Engineer: The binder covers a mostly helical face of the Co-chaperone DjlA N-terminal domain-containing protein from the Terrabacteria group, along with a loop between its helices. What does this surface offer our 72-residue minibinder?

The target sequence is MLLSLLTRKEKLKFLDLVMHMVAVDGEPTEIEQRLLNIMLAEVGDSIIKEYTFTLSENLEETVNYFREASQSVKNIVYLSLLKVTMMDDFYNTTEHIFLEEMRLEFSISDFKKKQLMRLVYNERDLRERAKRVVSN

The starting binder is MSSSSEEEFTLKALAIEIDILGYKFAGDPRFERALSKFVEEVERGKFSSPEEMIKAMENLLDFLEFLKEVKQ

Folding the sequences together gives this model.
Amino acid sequence: MLLSLLTRKEKLKFLDLVMHMVAVDGEPTEIEQRLLNIMLAEVGDSIIKEYTFTLSENLEETVNYFREASQSVKNIVYLSLLKVTMMDDFYNTTEHIFLEEMRLEFSISDFKKKQLMRLVYNERDLRERAKRVVSN
Amino acid sequence: MSSSSEEEFTLKALAIEIDILGYKFAGDPRFERALSKFVEEVERGKFSSPEEMIKAMENLLDFLEFLKEVKQ
């Protein structure tokens, strides 16, 4: 949702961050499937045609790109990374360790982190409740 | 050497805190899912050094405390 507020270049750089986050823990084919699902759900078809499923930059370069972005862009990217990890597997320790590194790099306070986590949790909870209501 | 001793104490303290939450919220599927994922990651060898394990346990505790907070 809020990824639609990002520029085309910011969306492509966000996908690079996702690749770095999931590659720590995943097999190559699992990583490609996760990225495809994220692209279809969050980024849109036009970006999918442009993005290659290989790392184009090292992590430091991708982080440097966002370090100079507005705080709103950093918050949107961090929120979107939270969605990636919490929507797929609810909790993944290695991905949450990466998220903590990004929180510090993006100057996101612990309080703001908790606010963003609550938004993702509530969205996930609403989806799960909707599934139960529909299945009655 | 002394840092290794401190890490062992820290690991033990964190393990106790995690066990307390696991016991208190036994049967809650959200707590059980997070704990199960953590155990799976440990069994896969994801955290090979004491420093990595400490980071992992601290992140798990932070998440479990978050779950406790939203439950209230």
């Amino acid at each position: 949702m809020l990824l639609s507020l990002l520029t085309r270049k910011e969306k492509l750089k966000f996908l690079d961050l996702v690749m770095h986050m999931v590659a720590v823990d995943g097999e190559p084919t699992e990583i490609e499937q996760r990225l495809l699902n994220i692209m279809l759900a969050e980024v849109g078809d036009s970006i999918i045609k442009e993005y290659t499923f290989t790392l184009s930059e090292n992590l430091e370069e991708t982080v440097n790109y966002f370090r100079e972005a507005s705080q709103s862009v950093k918050n949107i990217v961090y929120l979107s990374l939270l969605k990636v990890t919490m929507m797929d597997d609810f909790y993944n320790t290695t991905e949450h360790i990466f998220l903590e590194e990004m929180r510090l790099e993006f100057s996101i306070s612990d309080f703001k982190k908790k606010q963003l986590m609550r938004l993702v949790y509530n969205e996930r909870d609403l989806r799960e409740r909707a599934k139960r209501v529909v299945s009655n | 050497m002394s840092s290794s001793s401190e890490e062992e104490f820290t690991l033990k303290a964190l393990a106790i805190e995690i066990d307390i939450l696991g016991y208190k919220f036994a049967g809650d599927p959200r707590f059980e899912r997070a704990l199960s994922k953590f155990v799976e990651e440990v069994e896969r060898g994801k955290f090979s050094s004491p420093e990595e394990m400490i980071k992992a346990m601290e992140n798990l505790l932070d998440f479990l405390e978050f779950l406790k907070e939203v439950k209230q």

Analyst: The target's loop presents Phe90, Tyr91 and Asn92, followed by Thr93 and Thr94. A nearby helix carries Met117 and Tyr121 among basic residues such as Arg118 and Arg124. The binder meets this surface with its second and third helices and the loop joining them. All the structures and binding effects here are computed, not measured.

Engineer: The first mutant combines Leu60Ile, Asp62Ser and Leu67Gln. What do the original residues touch?

Analyst: All are in binder helix 3. Leu60 packs against the target's Tyr91 and hydrogen-bonds to it through its backbone, Asp62 pairs with Lys113 while lying near Asp110, and Leu67 rests on Phe90. The mutant is expected to be a much weaker binder, and no reliable bound arrangement emerges. Losing a salt bridge or hydrophobic packing could be responsible, but the three changes cannot be separated.

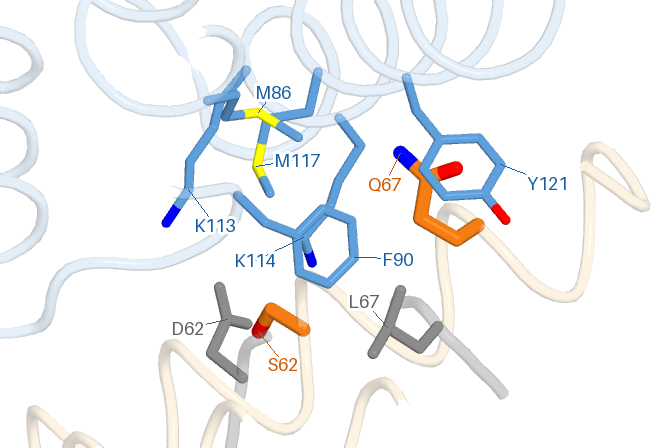
Asp62Ser and Leu67Gln overlaid on the earlier pose near Phe90 and Lys113, with old side chains gray, new ones orange and target residues blue. Dashes in these pictures mark polar contacts in a single prediction; a bond that most other predictions lack is treated as absent in the text.

Engineer: What about Arg30Asp, in helix 2?

Analyst: Arg30 lies against the target's Phe90 and Tyr121 and hydrogen-bonds to the latter. Predicted binding is greatly improved, making this the current lead. Aspartate keeps those contacts and adds a salt bridge to the target's Arg124, while binder Lys71 gains a hydrogen bond to Tyr121. A negative charge probably suits this basic neighborhood better than a positive one.

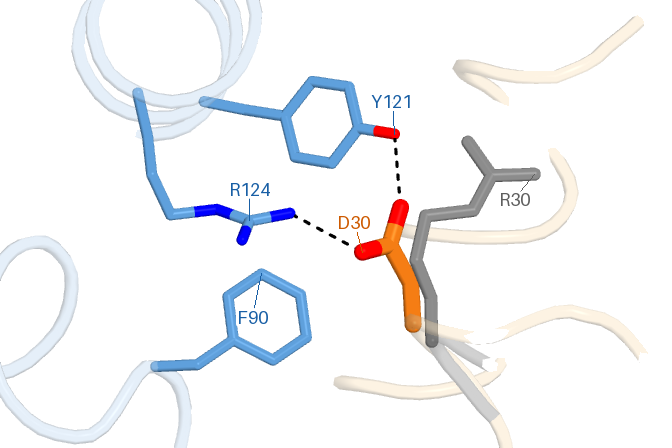
Arg30Asp beside the target's Phe90, Tyr121 and Arg124.

Engineer: With Asp30 in place, how does Lys46Gln fare?

Analyst: Lys46, in the binder's loop, forms a salt bridge with the target's Asp25. Predicted binding is essentially unchanged, so lysine stays. Glutamine hydrogen-bonds to Thr94 instead, and one polar contact seems about as useful here as the other.

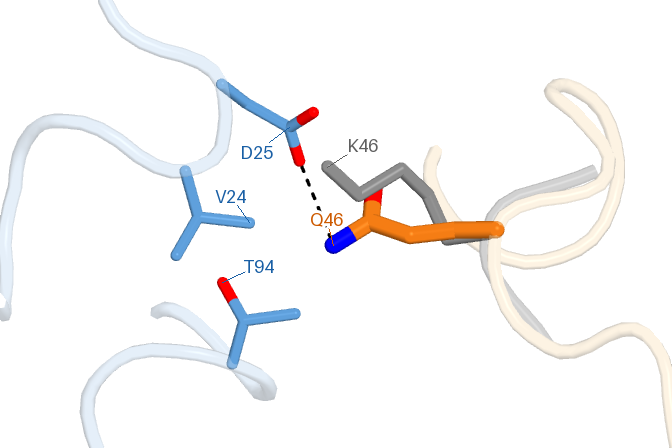
Lys46Gln with target residues Val24, Asp25 and Thr94.

Engineer: And its neighbor, Phe47Leu?

Analyst: In the current lead, Phe47 leans on the target's Thr93. The calculation neither favors nor disfavors the change, and it is not kept. Leucine makes no lasting contact with the target, which suggests that the ring's packing contributes little.

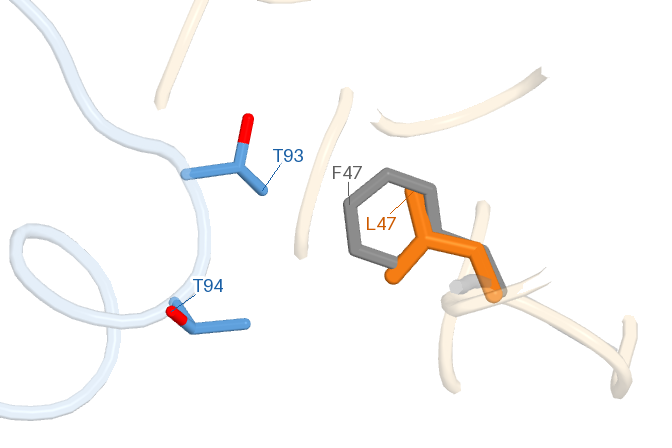
Phe47Leu near the target's Thr93 and Thr94.

Engineer: What does Lys37Asn do?

Analyst: From helix 2, Lys37 forms a salt bridge with the target's Asp89 and touches Asn92. This mutant is expected to be a stronger binder and becomes the current lead. Asparagine hydrogen-bonds to the backbone of Asp89 and Tyr91, and binder Glu41 picks up a bond to the backbone of Thr94. A short amide gripping the main chain plausibly holds this loop more precisely than a long, flexible lysine does.

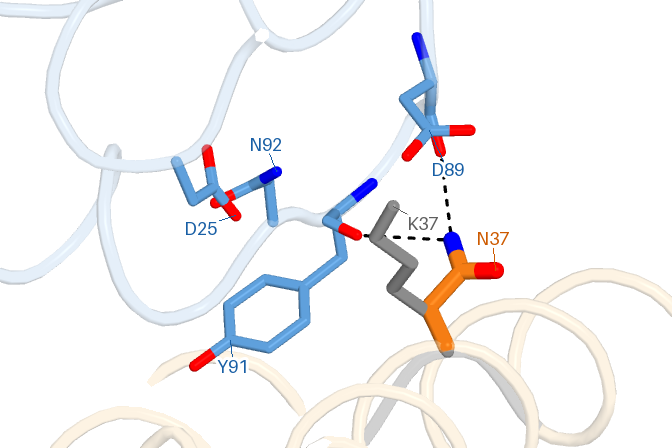
Lys37Asn among the target's Asp25, Asp89, Tyr91 and Asn92.

Engineer: The lead now carries Asp30 and Asn37. What happens with Phe47Lys?

Analyst: Phe47 again starts out against the target's Thr93. Predicted binding stays about the same, and phenylalanine remains. Lysine finds no steady partner, and binder Glu41 loses some contact with Thr93 and Thr94 while moving away from the like charge of Asp25. Since both leucine and lysine are tolerated, position 47 looks peripheral.

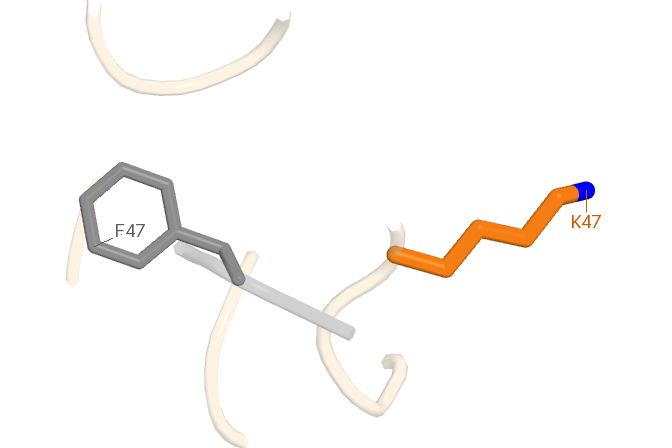
Phe47Lys, with the old binder overlaid on the new pose and no target residue close enough to draw.

Engineer: Suppose Phe47Leu, Leu60Thr and Val70Glu go in together.

Analyst: Phe47 touches the target's Thr93, Leu60 has its packing and backbone bond with Tyr91, and Val70, late in helix 3, sits against Tyr121. The combination is disfavored by the calculation and is dropped. Leu47 loses its target contact, but Thr60 adds a hydrogen bond to Tyr91, and Glu70 packs against Arg118 and Tyr121, forming a salt bridge with the arginine. These contacts do not explain the decline, especially as Phe47Leu alone was neutral earlier.

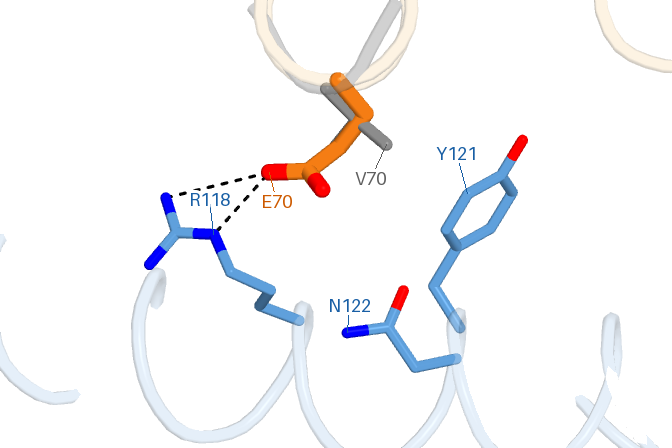
Val70Glu with the target's Arg118, Tyr121 and Asn122.

Engineer: How does Arg33Glu come out?

Analyst: Arg33, in helix 2, packs against the target's Phe90 and lies near the like charge of Arg124. Predicted binding is about unchanged, so the lead stands. Glutamate keeps the packing and pairs with Arg124, and binder Lys55 pairs with the target's Glu101, though binder Glu41 loses its bond to the Thr94 backbone. With Asp30 already engaging Arg124, a second acidic partner may add little.

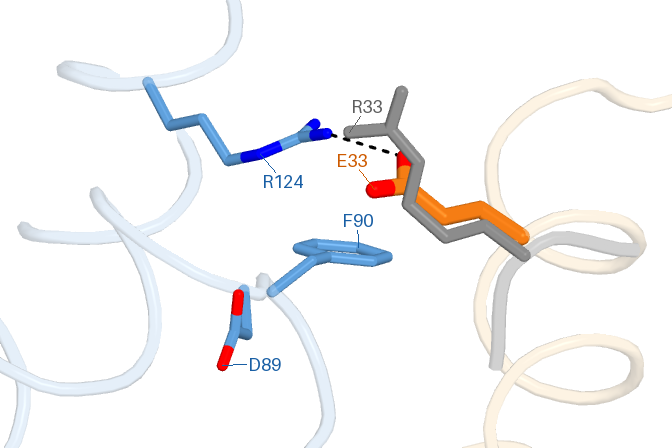
Arg33Glu next to the target's Asp89, Phe90 and Arg124.

Engineer: What about Phe66Lys?

Analyst: Phe66 extends from helix 3 onto the target's Met117, Arg118 and Tyr121. The calculation strongly disfavors this mutant, and it is discarded. It has no dependable docked structure, so new contacts cannot be described. The likely problem is that a broad hydrophobic ring gives way to a positive charge on an already basic helix.

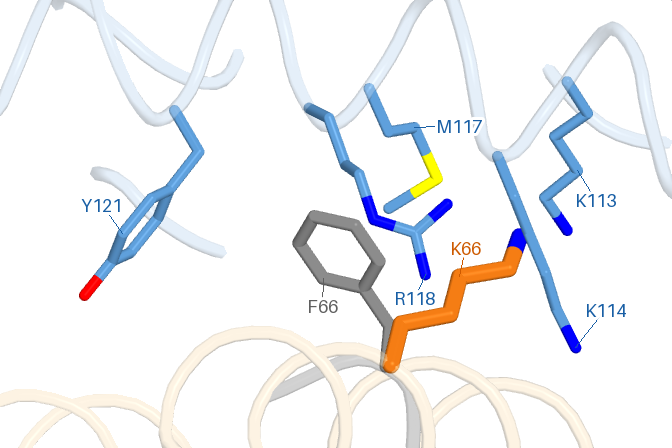
Phe66Lys overlaid on the earlier pose near the target's Lys114, Met117, Arg118 and Tyr121.

Engineer: And Glu41Arg, back in helix 2?

Analyst: Glu41 hydrogen-bonds to the target's Thr93 and the backbone of Thr93 and Thr94, but sits near the negative Asp25. There is no appreciable change in predicted binding, and glutamate is retained. Arginine forms salt bridges with Asp25 and Asp89 and a hydrogen bond with Asn92, while binder Asn59 gains bonds to Tyr91 and the His96 backbone. Apparently one polar network substitutes for another.

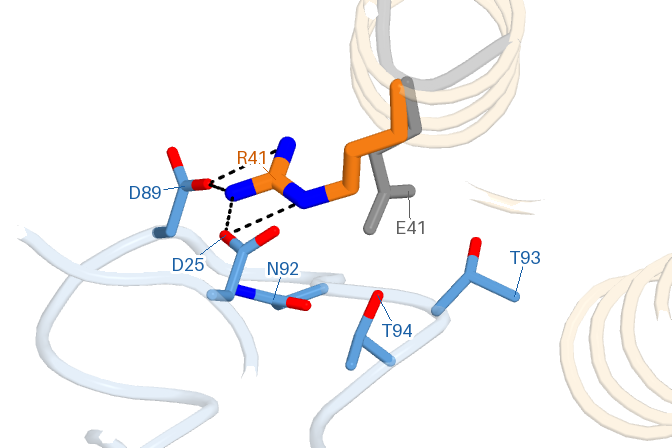
Glu41Arg amid the target's Asp25, Asp89, Asn92, Thr93 and Thr94.

Engineer: How does the interface respond to Phe63Trp?

Analyst: Phe63, in helix 3, is surrounded by the target's Met86, Phe90, Tyr91, His96 and Met117. With tryptophan, the design is expected to be a far weaker binder, so the change is rejected. The new ring keeps the other partners but loses Phe90. Despite some gains elsewhere, binder Asp30 lets go of Tyr121, and Asn37 loses its bond to the Asp89 backbone. The larger ring probably overfills the pocket and shifts the binder.

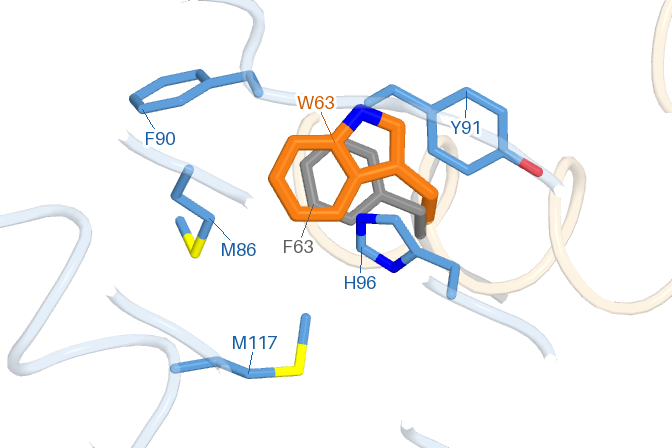
Phe63Trp within the target's Met86, Phe90, Tyr91, His96 and Met117.

Engineer: Take Arg33Gln, Phe47His and Phe66Gln as one mutant.

Analyst: Arg33 lies on the target's Phe90 near Arg124, Phe47 on Thr93, and Phe66 on Met117, Arg118 and Tyr121. Predicted binding is sharply reduced, with no trustworthy placement on the target, and none of the changes is kept. Phe66Gln is the natural suspect, because positions 33 and 47 tolerated other substitutions and position 66 did not, but this mutant does not isolate it.

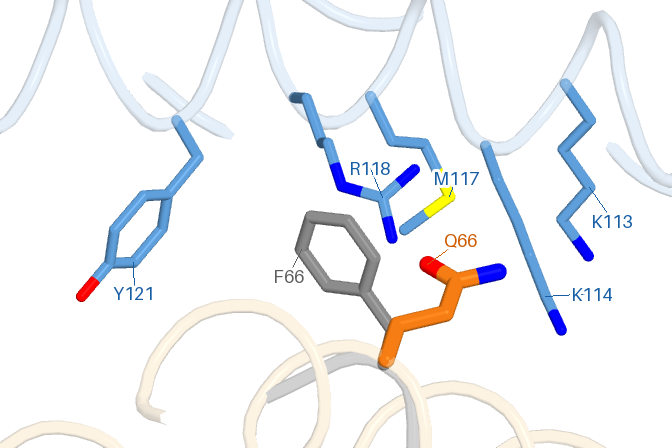
Phe66Gln overlaid on the earlier pose beside the target's Met117, Arg118 and Tyr121.

Engineer: What is the effect of Leu67Gly?

Analyst: In the current lead, Leu67 packs against both Phe90 and Tyr121 of the target. The mutant is heavily disfavored by the calculation, which cannot settle on a convincing complex, so leucine stays. Glycine removes the side chain spanning those rings and may also loosen helix 3.

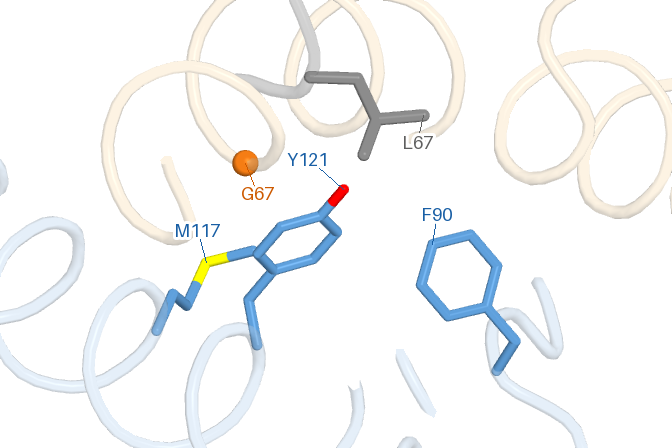
Leu67Gly overlaid on the earlier pose near the target's Phe90, Met117 and Tyr121.

Engineer: And Leu67Ala?

Analyst: It replaces the same leucine between the target's Phe90 and Tyr121. Again predicted binding is greatly reduced, and the lead is unaltered. Alanine holds no steady target contact, and binder Asp30 stops packing on Tyr121, although binder Ala34 now touches Phe90. Alanine suits helices well, so missing hydrophobic bulk is the likelier explanation for both small residues.

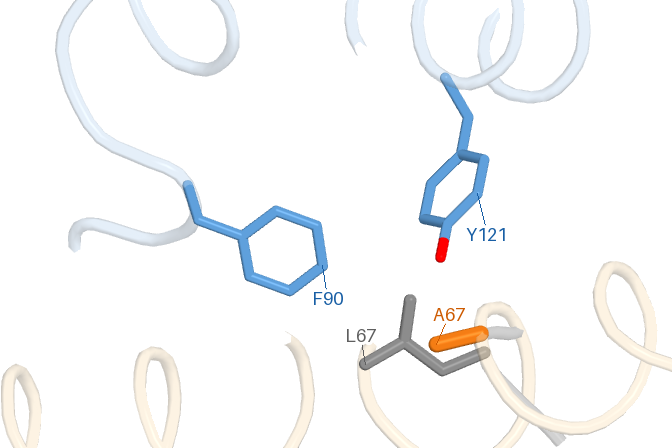
Leu67Ala facing the target's Phe90 and Tyr121.

Engineer: Where does Arg44Ile leave us?

Analyst: Arg44, in helix 2, only grazes the target's Asp25. The calculation shows no real preference, so arginine remains. Isoleucine has no persistent target contact, and binder Glu41 loses its bond to the Thr94 backbone at no evident cost. Position 44 appears to lie at the margin of the interface.

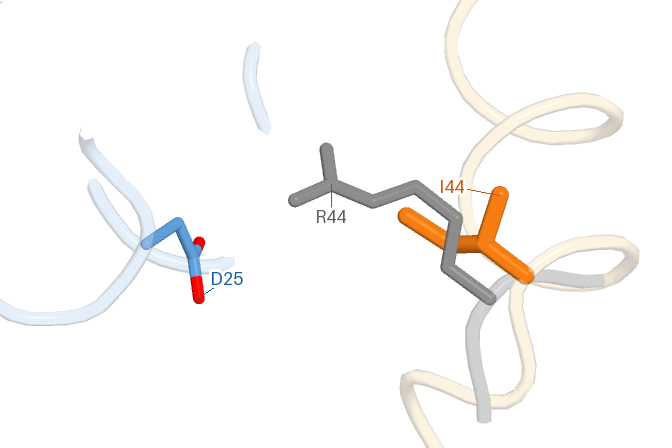
Arg44Ile near the target's Asp25.

Engineer: What happens with Asp30Trp?

Analyst: Asp30 touches the target's Phe90, hydrogen-bonds to Tyr121 and pairs with Arg124. This mutant is expected to be a much weaker binder and is set aside. Tryptophan keeps the Phe90 and Tyr121 contacts and spreads onto Arg124, Asp125 and Glu128, but the salt bridge is gone. Arginine and tryptophan both fare far worse than aspartate, suggesting that a compact negative group matters more here than contact area.

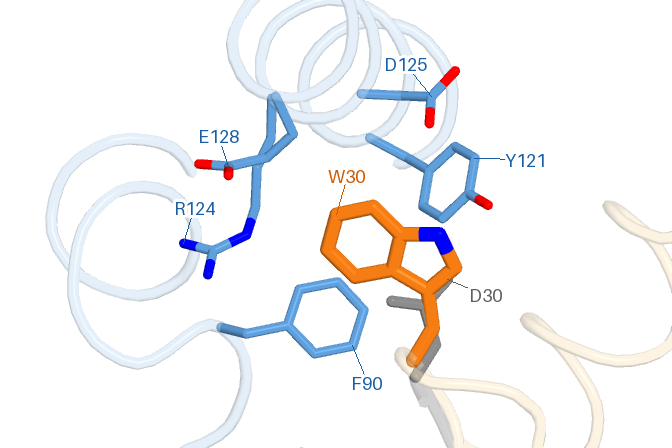
Asp30Trp with the target's Phe90, Tyr121, Arg124, Asp125 and Glu128.

Engineer: How about Asn37His?

Analyst: Asn37 hydrogen-bonds to the target's backbone at Asp89 and Tyr91. Histidine reduces predicted binding, so asparagine stays. The ring merely rests against Asp89. Like the original lysine, it lacks those backbone bonds, which supports the idea that they give asparagine its advantage.

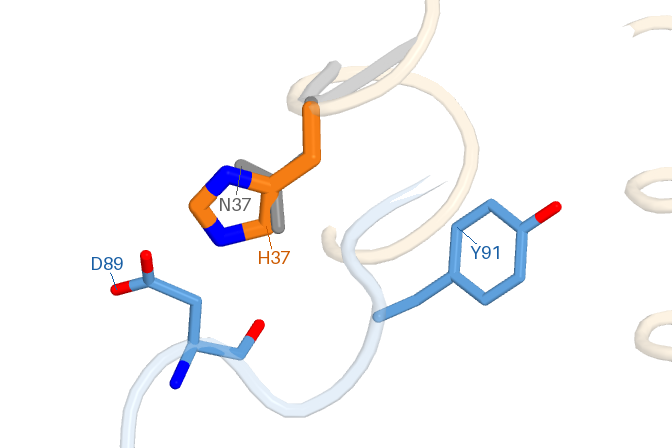
Asn37His beside the target's Asp89 and Tyr91.

Engineer: And Ile16Lys together with Leu60Thr and Val70Glu?

Analyst: Ile16, in helix 1, has no steady contact with the target. Leu60 packs on and bonds to Tyr91, and Val70 touches Tyr121. This combination is favored by the calculation and becomes the current lead. Lys16 also stays off the target, Thr60 adds a hydrogen bond to Tyr91, and Glu70 forms a salt bridge with Arg118 while still touching Tyr121. Binder Glu41 gains a bond to Thr94, and Lys55 leaves Ile97.

The new polar contacts look sensible, yet Thr60 and Glu70 made the same ones in the disfavored mutant with Phe47Leu. The contacts do not account for the difference, and no single change can take the credit.

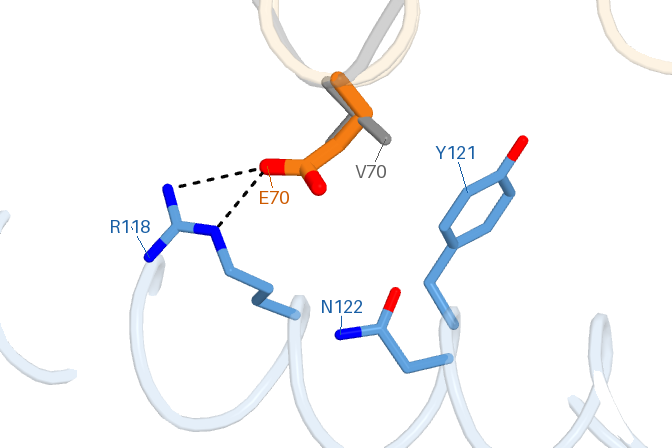
Val70Glu alongside the target's Arg118, Tyr121 and Asn122.

Engineer: Which design is best overall?

Analyst: That last mutant, which carries Ile16Lys, Arg30Asp, Lys37Asn, Leu60Thr and Val70Glu. Its interface is modelled with confidence, and it is expected to be a much stronger binder than the starting design.

Its sequence is MSSSSEEEFTLKALAKEIDILGYKFAGDPDFERALSNFVEEVERGKFSSPEEMIKAMENTLDFLEFLKEEKQ

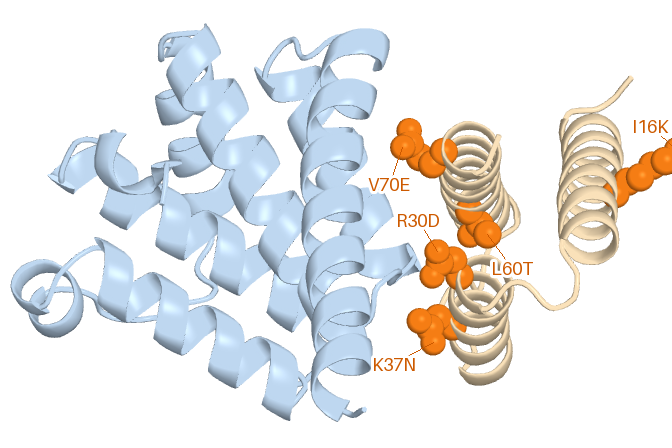
The final complex, with the target pale blue, the binder pale orange and side chains that differ from the start as orange spheres.

Engineer: So what does this target want from a binder?

Analyst: The predictions favor a closely fitted hydrophobic core on binder helix 3: Phe63 in the pocket lined by the target's Met86, Phe90, Tyr91, His96 and Met117, Phe66 across Met117, Arg118 and Tyr121, and Leu67 against Phe90 and Tyr121. They argue against enlarging position 63, putting a positive charge at 66 or shrinking 67.

Around that core they favor short, well-placed polar side chains on helix 2, with Asp30 pairing with the target's Arg124 and Asn37 bonding to the backbone of Asp89 and Tyr91. Bulkier replacements are best avoided at both sites. Thr60 and Glu70 are supported only in combination with Lys16. Binder positions 33, 41, 44, 46 and 47 tolerate the single changes tried, and adding salt bridges at 33 or 41 brings no predicted gain.